# Designing a Nanobody Interface on an ASCH Domain

The target is an ASCH domain-containing protein from Actinomycetes, and the binder is a nanobody, a single antibody domain that reaches its target mainly through three loops, CDR1, CDR2 and CDR3. The site poses a mixed chemical problem. Helices supply positive and negative charges close together, while a neighbouring loop offers small, greasy and polar side chains. A binder must cover the nonpolar patches without burying charges that have no partner. Structures and effects alike come from computation, through interface scoring, and no experiment has tested them.

Target sequence: MSARPTAMPVRAHEMGIYKRYFDLIATGRKTTEIRVNDASRKKIKEGSLIRFRCQGDEVLTRVTRVARYANFDEMFDHESVASVNPLATREEQVNNIRQIYPPEREALGVVAIGIQLVDPPRTI

Starting binder sequence: QVQLQESGGGLVQAGGSLRLSCAASGSISSNNLMTWYRQAPGKQREWVATMSSSDIKLYASSVEGRFTLSRDNAKNTVYLQMNSLKPEDTAVYYCNLDQGYKEYWGQGTQVTVSS

Residues are numbered sequentially along each chain. On the target, the helical part of the site includes Lys19, Arg20, Asp23 and Glu92, and the loop part includes Arg29 and the run from Asn85 to Thr89. Each trial edits the template, the best design so far, and an edit is carried forward only if it is predicted to bind better.

## Trial 1: I56R

The first edit replaces Ile56, in CDR2 of the binder, with arginine. It is predicted to improve binding, and Arg56 enters the template. The starting design has no reliably modelled arrangement on the target, so the contacts of Ile56 are unknown. In the new model, Arg56 lies against Leu87, Ala88 and Thr89 of the target loop. A likely reason is that arginine has a long, partly nonpolar chain that can cover such a surface while its charged end stays in water.

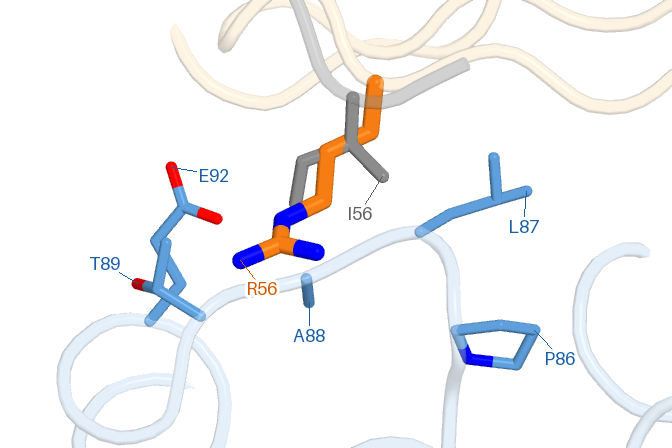
Close-up of I56R, with the old side chain in gray, the new one in orange and target residues Pro86, Leu87, Ala88, Thr89 and Glu92 in blue. Here and below, any dashes link polar atoms that lie close in one sampled model; a bond that most other predictions lack is treated as absent in the text.

## Trial 2: L33G

Leu33 sits in CDR1, and this edit cuts it back to glycine, which has no side chain. The edit is expected to reduce affinity greatly, so the template keeps leucine. There, Leu33 packs against the target's Arg20 and Leu87, bridging the helix and the loop. With glycine, the model no longer gives a dependable placement of the binder. The loss of all that nonpolar side chain probably accounts for much of the drop.

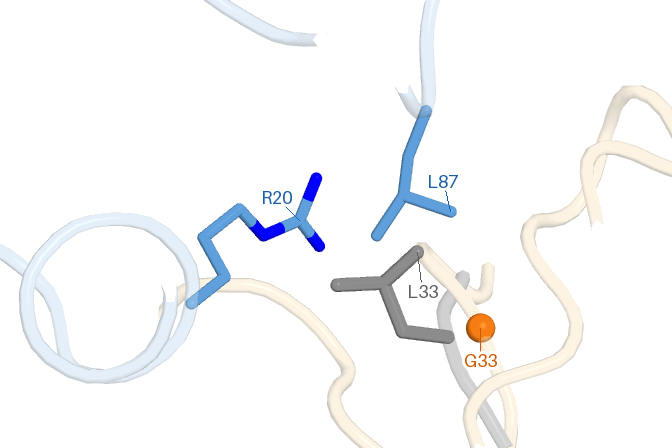
Close-up of L33G, with the variant laid onto the earlier design's pose and target residues Arg20 and Leu87 drawn.

## Trial 3: L58M

Leu58, near the end of CDR2, becomes methionine, another nonpolar residue of similar size. Predicted affinity decreases sharply, and the edit is dropped. In the template, Leu58 nestles against Arg29, Pro86 and Leu87 of the target. The methionine variant yields no trustworthy interface to compare. Methionine is more flexible than leucine, which may count against it, but the contacts do not explain why so mild a change costs so much.

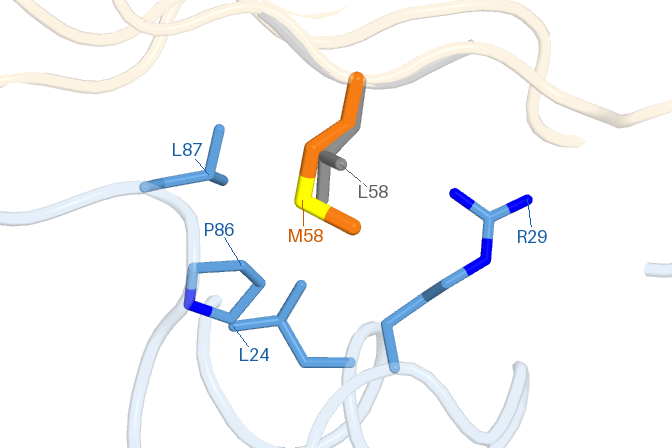
Close-up of L58M, with the variant laid onto the earlier design's pose and target residues Leu24, Arg29, Pro86 and Leu87 drawn.

## Trial 4: K57R

Next door in CDR2, Lys57 is exchanged for arginine, one positive side chain for another. Predicted affinity stays about the same, and the template keeps lysine. Both residues make only slight contact with the target's Leu87. Since the charge is preserved and neither side chain is much engaged, a neutral result is what one would expect at the edge of an interface.

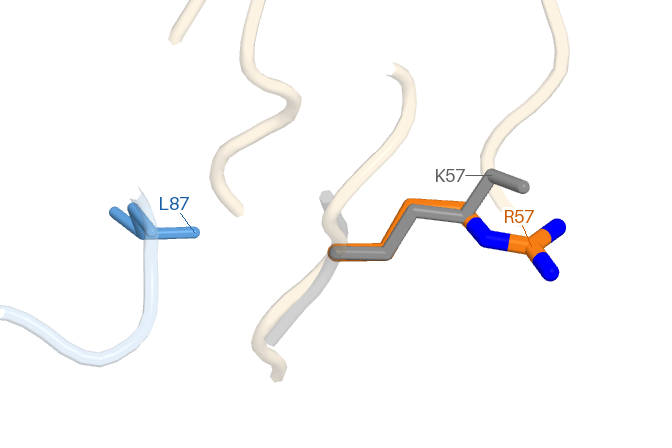
Close-up of K57R, with target residue Leu87 drawn.

## Trial 5: R56Y

Position 56 is edited again, this time from the arginine gained earlier to tyrosine. The variant is predicted to bind far worse, so Arg56 stays. Arginine covers Leu87, Ala88 and Thr89 of the target, whereas the tyrosine design has no well-defined modelled interface. Tyrosine can also pack on nonpolar surface, so greasy contact alone may not be enough here. It lacks arginine's charge and flexible chain, and either could matter.

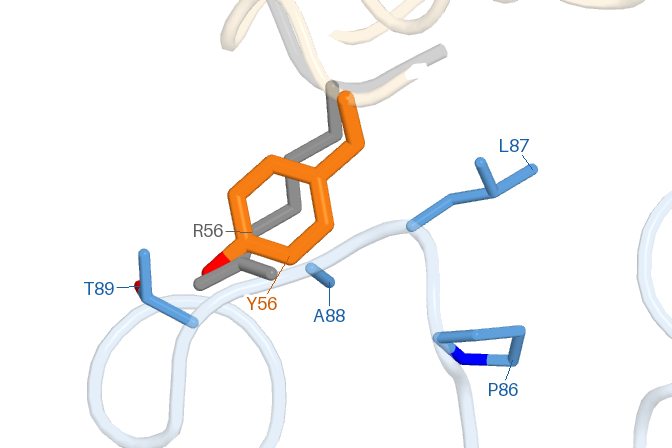
Close-up of R56Y, with target residues Pro86, Leu87, Ala88 and Thr89 drawn.

## Trial 6: L58A

Here Leu58 is trimmed to alanine, which stays nonpolar but loses most of its bulk. The edit is predicted to impair binding severely, and it is not kept. Leucine fills space beside the target's Arg29, Pro86 and Leu87; alanine is too small to cover the same area. The variant's own contacts cannot be read, because its placement is uncertain. Lost nonpolar contact is the simplest inference.

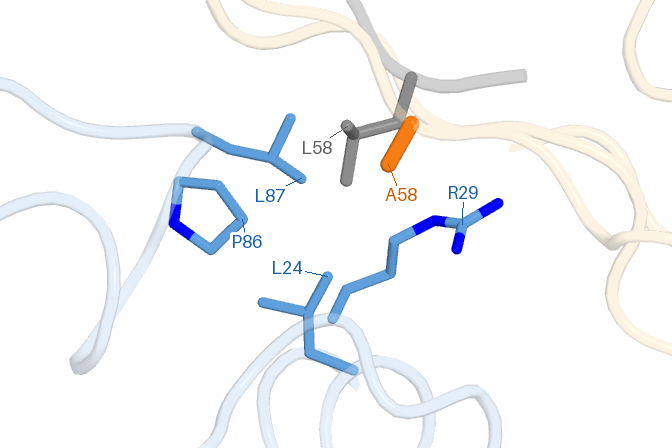
Close-up of L58A, with target residues Leu24, Arg29, Pro86 and Leu87 drawn.

## Trial 7: Q99R

The edits now reach CDR3, where the binder's Gln99 is changed to arginine. This is expected to reduce affinity, plainly though not drastically, and glutamine is retained. Gln99 makes only light contact with the target's Arg20. The new residue brings a second positive charge towards that arginine, and repulsion between like charges may contribute. No reliable model of the variant is available to confirm it.

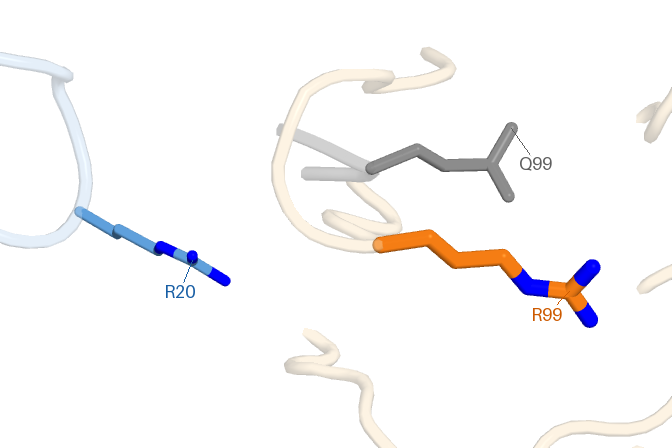
Close-up of Q99R, with target residue Arg20 drawn.

## Trial 8: S54H

Ser54, a small polar residue in CDR2, is replaced by histidine, which carries a bulky ring. Predicted affinity falls steeply, and the template is unchanged. The serine lightly touches the target's Leu87 and Glu92. After the edit, the computed interface is no longer well determined. The extra size of histidine may be hard to accommodate where a small side chain sits close to the target.

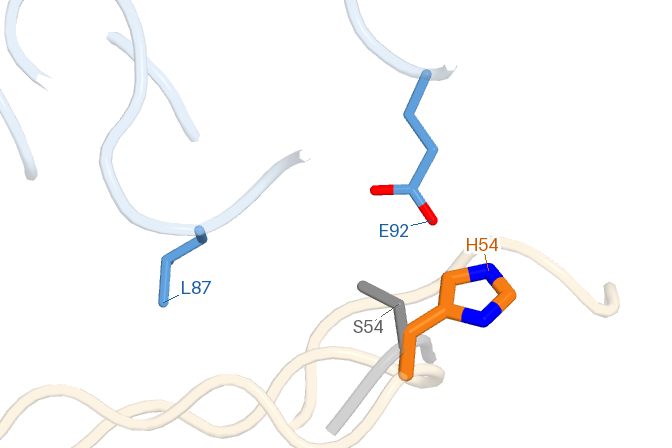
Close-up of S54H, with target residues Leu87 and Glu92 drawn.

## Trial 9: L58Q

Leu58 is tested as glutamine, which has comparable length but a polar end. The result is predicted to bind much worse, and leucine remains. The leucine's neighbours on the target, Arg29, Pro86 and Leu87, include two nonpolar residues. Glutamine would have to give up water to sit among them, a plausible cost. As the model does not place this variant with confidence, no replacement contacts can be cited.

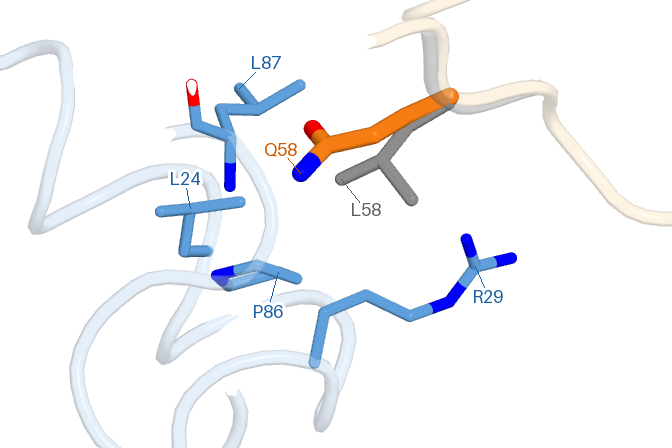
Close-up of L58Q, with the variant laid onto the earlier design's pose and target residues Leu24, Arg29, Pro86 and Leu87 drawn.

## Trial 10: L58T

Threonine now takes the place of Leu58, giving a shorter side chain with a hydroxyl group. It too is predicted to impair binding by a large margin, so the edit is set aside. Compared with leucine, threonine offers less nonpolar surface to the target's Arg29, Pro86 and Leu87. That shortfall probably matters, although the variant has no clear modelled interface in which to see it.

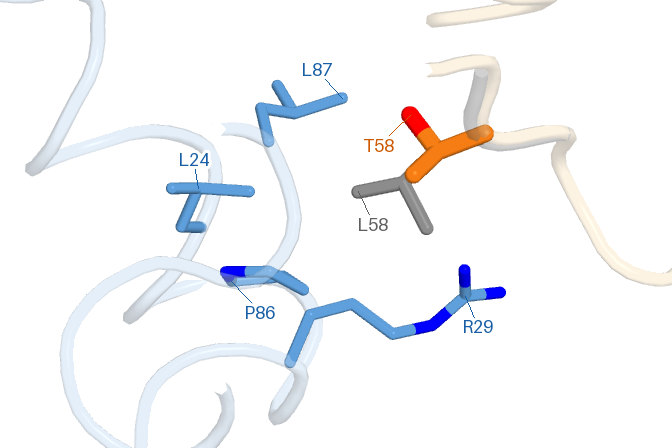
Close-up of L58T, with the variant laid onto the earlier design's pose and target residues Leu24, Arg29, Pro86 and Leu87 drawn.

## Trial 11: G100D

Gly100, in CDR3, gains a negatively charged side chain by becoming aspartate. The edit is predicted to improve binding greatly, and Asp100 joins Arg56 in the template. Its own contacts stay modest: glycine lightly touches the target's Tyr18 and Arg20, and aspartate touches Arg20 alone. The larger change is next door, where the binder's Tyr101 now packs on Tyr18 and Arg20 and hydrogen-bonds to Tyr21. A hydrogen bond from the binder's Tyr37 to Lys19 is lost. The negative charge may suit the positive surroundings of Arg20, but no salt bridge is modelled for it.

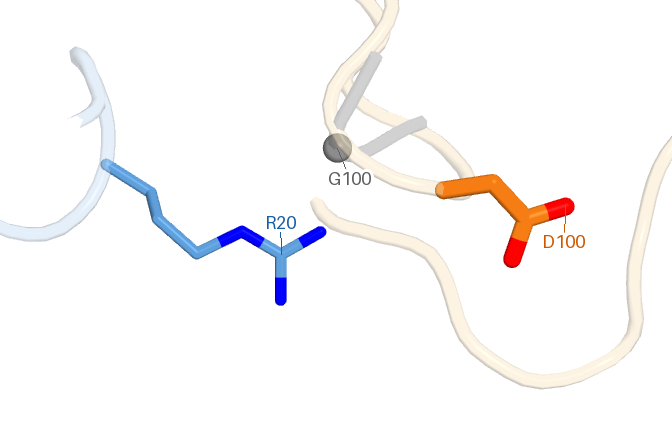
Close-up of G100D, with target residue Arg20 drawn.

## Trial 12: R56D

At position 56, arginine is swapped for aspartate, which is shorter and carries the opposite charge. The variant is predicted to bind far worse, and Arg56 is kept once more. In the current template, Arg56 rests on the target's Leu87 and Ala88. Aspartate has little nonpolar chain to offer these residues, which likely hurts. The model finds no dependable arrangement for it.

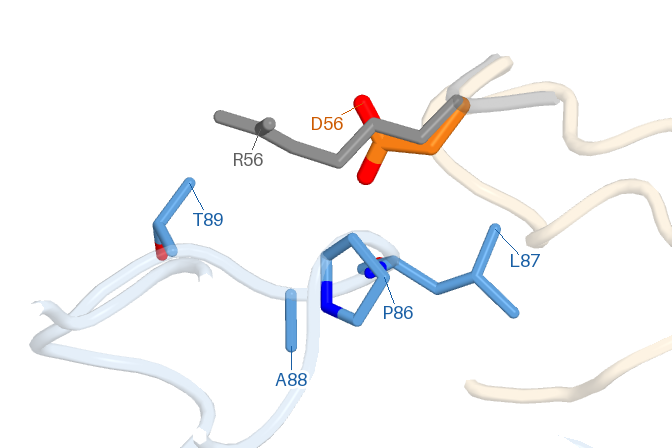
Close-up of R56D, with the variant laid onto the earlier design's pose and target residues Pro86, Leu87, Ala88 and Thr89 drawn.

## Trial 13: L33Y

Leu33 in CDR1 is enlarged to tyrosine, which adds an aromatic ring and a hydroxyl group. The edit is predicted to improve binding, and Tyr33 is carried forward with Arg56 and Asp100. Leucine packs only on the target's Arg20 in this template. Tyrosine packs on both Arg20 and Leu87 and hydrogen-bonds to Asn85. Elsewhere, the binder's Asn31 gains a hydrogen bond to Arg20, while Arg56 gains packing on Thr89 and a hydrogen bond to the backbone of Ala88. The broad, partly polar tyrosine seems well matched to this mixed surface.

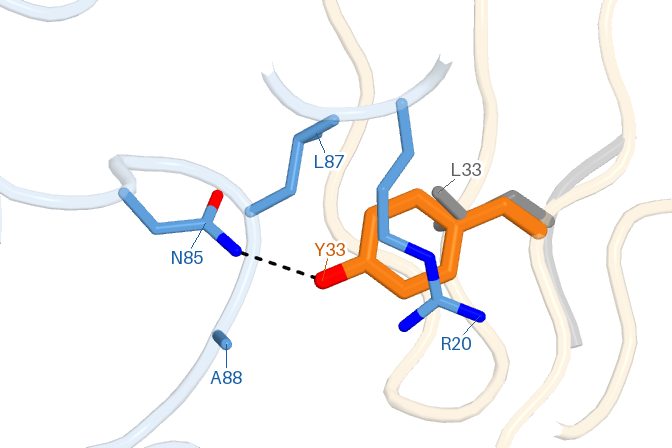
Close-up of L33Y, with target residues Arg20, Asn85, Leu87 and Ala88 drawn.

## Trial 14: D100G

This edit returns Asp100 to glycine, now with Tyr33 present. Predicted affinity decreases, and aspartate stays. Asp100 lightly touches the target's Arg20 and Gln99; glycine lightly touches Tyr18 and Arg20. Around it, some contacts are gained: Asn31 uses its backbone to hydrogen-bond to Arg20, and the side chain of Asp98 hydrogen-bonds to the backbone of Arg20. Others disappear: Tyr37 no longer packs on Asp23, Tyr101 no longer packs on Arg20, and Arg56 loses its hydrogen bond to Ala88. The losses appear to outweigh the gains, consistent with a favourable role for the negative charge.

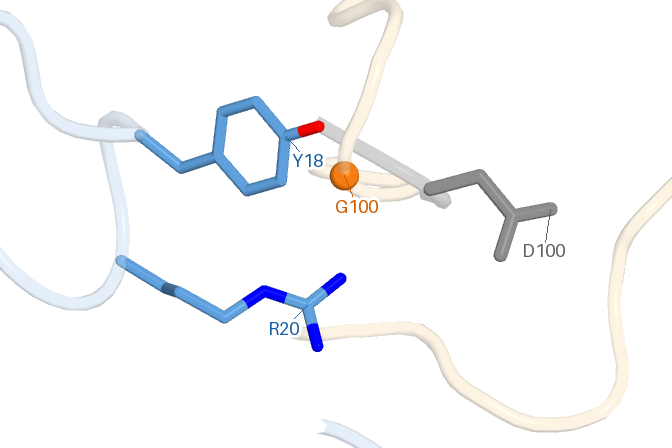
Close-up of D100G, with the old binder laid onto the new pose and target residues Tyr18 and Arg20 drawn.

## Trial 15: D98M

Asp98, also in CDR3, is replaced by methionine, an uncharged and nonpolar residue. This is expected to reduce affinity strongly, so the template does not change. Asp98 packs on the target's Arg20, forms a salt bridge with it and hydrogen-bonds to it through its own backbone. Methionine cannot form the salt bridge, and leaving Arg20 without that partner is a probable cost. No settled interface is modelled for the variant.

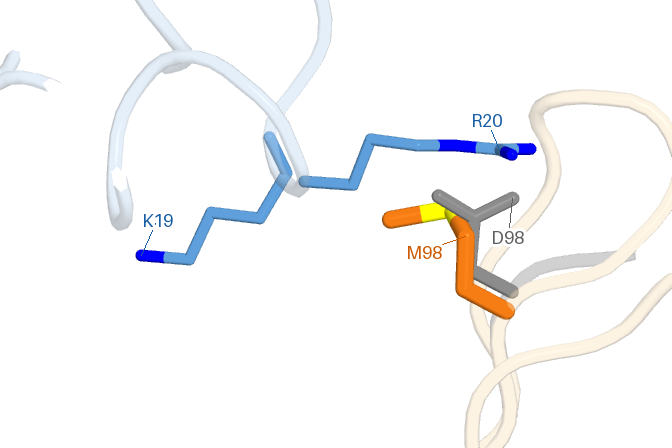
Close-up of D98M, with target residues Lys19 and Arg20 drawn.

## Trial 16: L58F

Phenylalanine replaces Leu58, keeping the position nonpolar but making it larger and aromatic. Even so, the edit is predicted to impair binding severely, and leucine holds its place. Locally, little seems wrong: leucine packs on the target's Arg29 and Leu87, and phenylalanine packs on both and on Pro86 as well. The binder's Tyr101 also gains packing on Gln99. Yet Asn31 and the backbone of Asp98 each lose a hydrogen bond to Arg20, and Arg56 no longer packs on Ala88. The larger ring may shift the binder slightly, at the expense of contacts elsewhere.

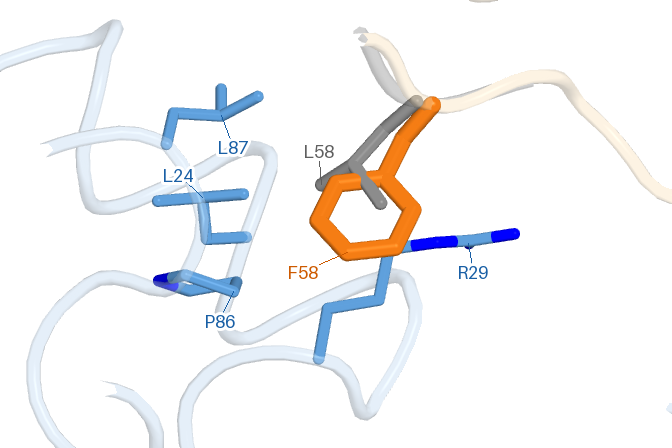
Close-up of L58F, with target residues Leu24, Arg29, Pro86 and Leu87 drawn.

## Trial 17: D98Y

Asp98 is edited to tyrosine, which is bulky, aromatic and uncharged. The variant is predicted to bind much worse, and aspartate is retained. As with methionine, the salt bridge to the target's Arg20 cannot form, and this is again the likeliest part of the explanation. The rest is hard to judge, since the model does not settle on a reliable interface.

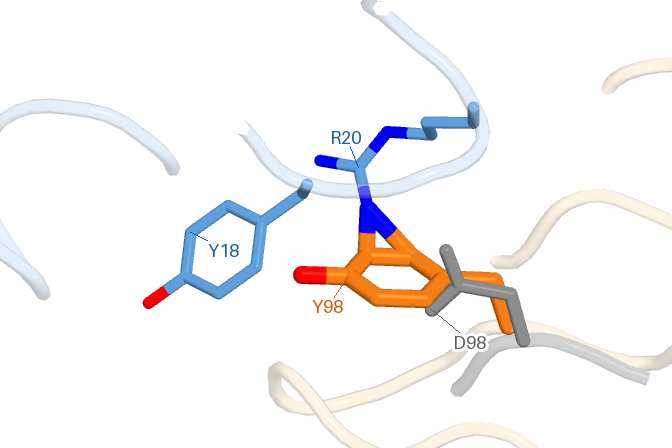
Close-up of D98Y, with target residues Tyr18 and Arg20 drawn.

## The final design

The best design is the template from trial 13, which combines L33Y + I56R + G100D. It is predicted to bind far better than the starting design.

Final binder sequence: QVQLQESGGGLVQAGGSLRLSCAASGSISSNNYMTWYRQAPGKQREWVATMSSSDRKLYASSVEGRFTLSRDNAKNTVYLQMNSLKPEDTAVYYCNLDQDYKEYWGQGTQVTVSS

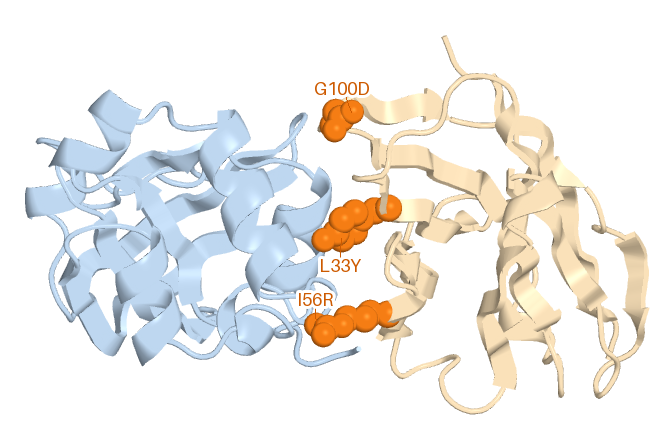
The whole final complex, with the target in pale blue, the binder in pale orange and the side chains that differ from the start as orange spheres.

## What this target wants from a binder

The predictions favor a binder that treats the site as two linked surfaces. The first is the helical region around the target's Arg20, which calls for negative charge and aromatic cover. Asp98 supplies a salt bridge, and both uncharged replacements tested there are predicted to be much worse. Aspartate at 100 is favored over glycine in two different templates, although its direct contact is slight and its benefit may come partly through Tyr101. That tyrosine packs on Tyr18, Arg20, Tyr21 and Ile100, but it is never edited, so its own contribution remains untested. Extra positive charge at binder position 99 is best avoided.

The second surface is the target loop around Leu87. Position 58 is the most exacting: it favors leucine, and smaller, polar, more flexible and aromatic replacements are all predicted to lose heavily. Position 56 favors arginine, whose long chain lies along Leu87, Ala88 and Thr89; isoleucine, tyrosine and aspartate all rank below it. Position 54 appears to need a small polar residue, and in the final model Ser54 hydrogen-bonds to Glu92, though histidine is the only alternative tried. Position 57 tolerates either lysine or arginine.

Position 33 joins the two surfaces. Tyrosine is favored over leucine, and leucine over glycine, which suggests that a broad side chain able to both pack and hydrogen-bond suits the space between Arg20, Leu87 and Asn85.

Finally, a side chain should be judged by its effect on the whole interface. Phenylalanine at 58 gains a local contact and still fares far worse in the predictions, while aspartate at 100 touches little and fares far better.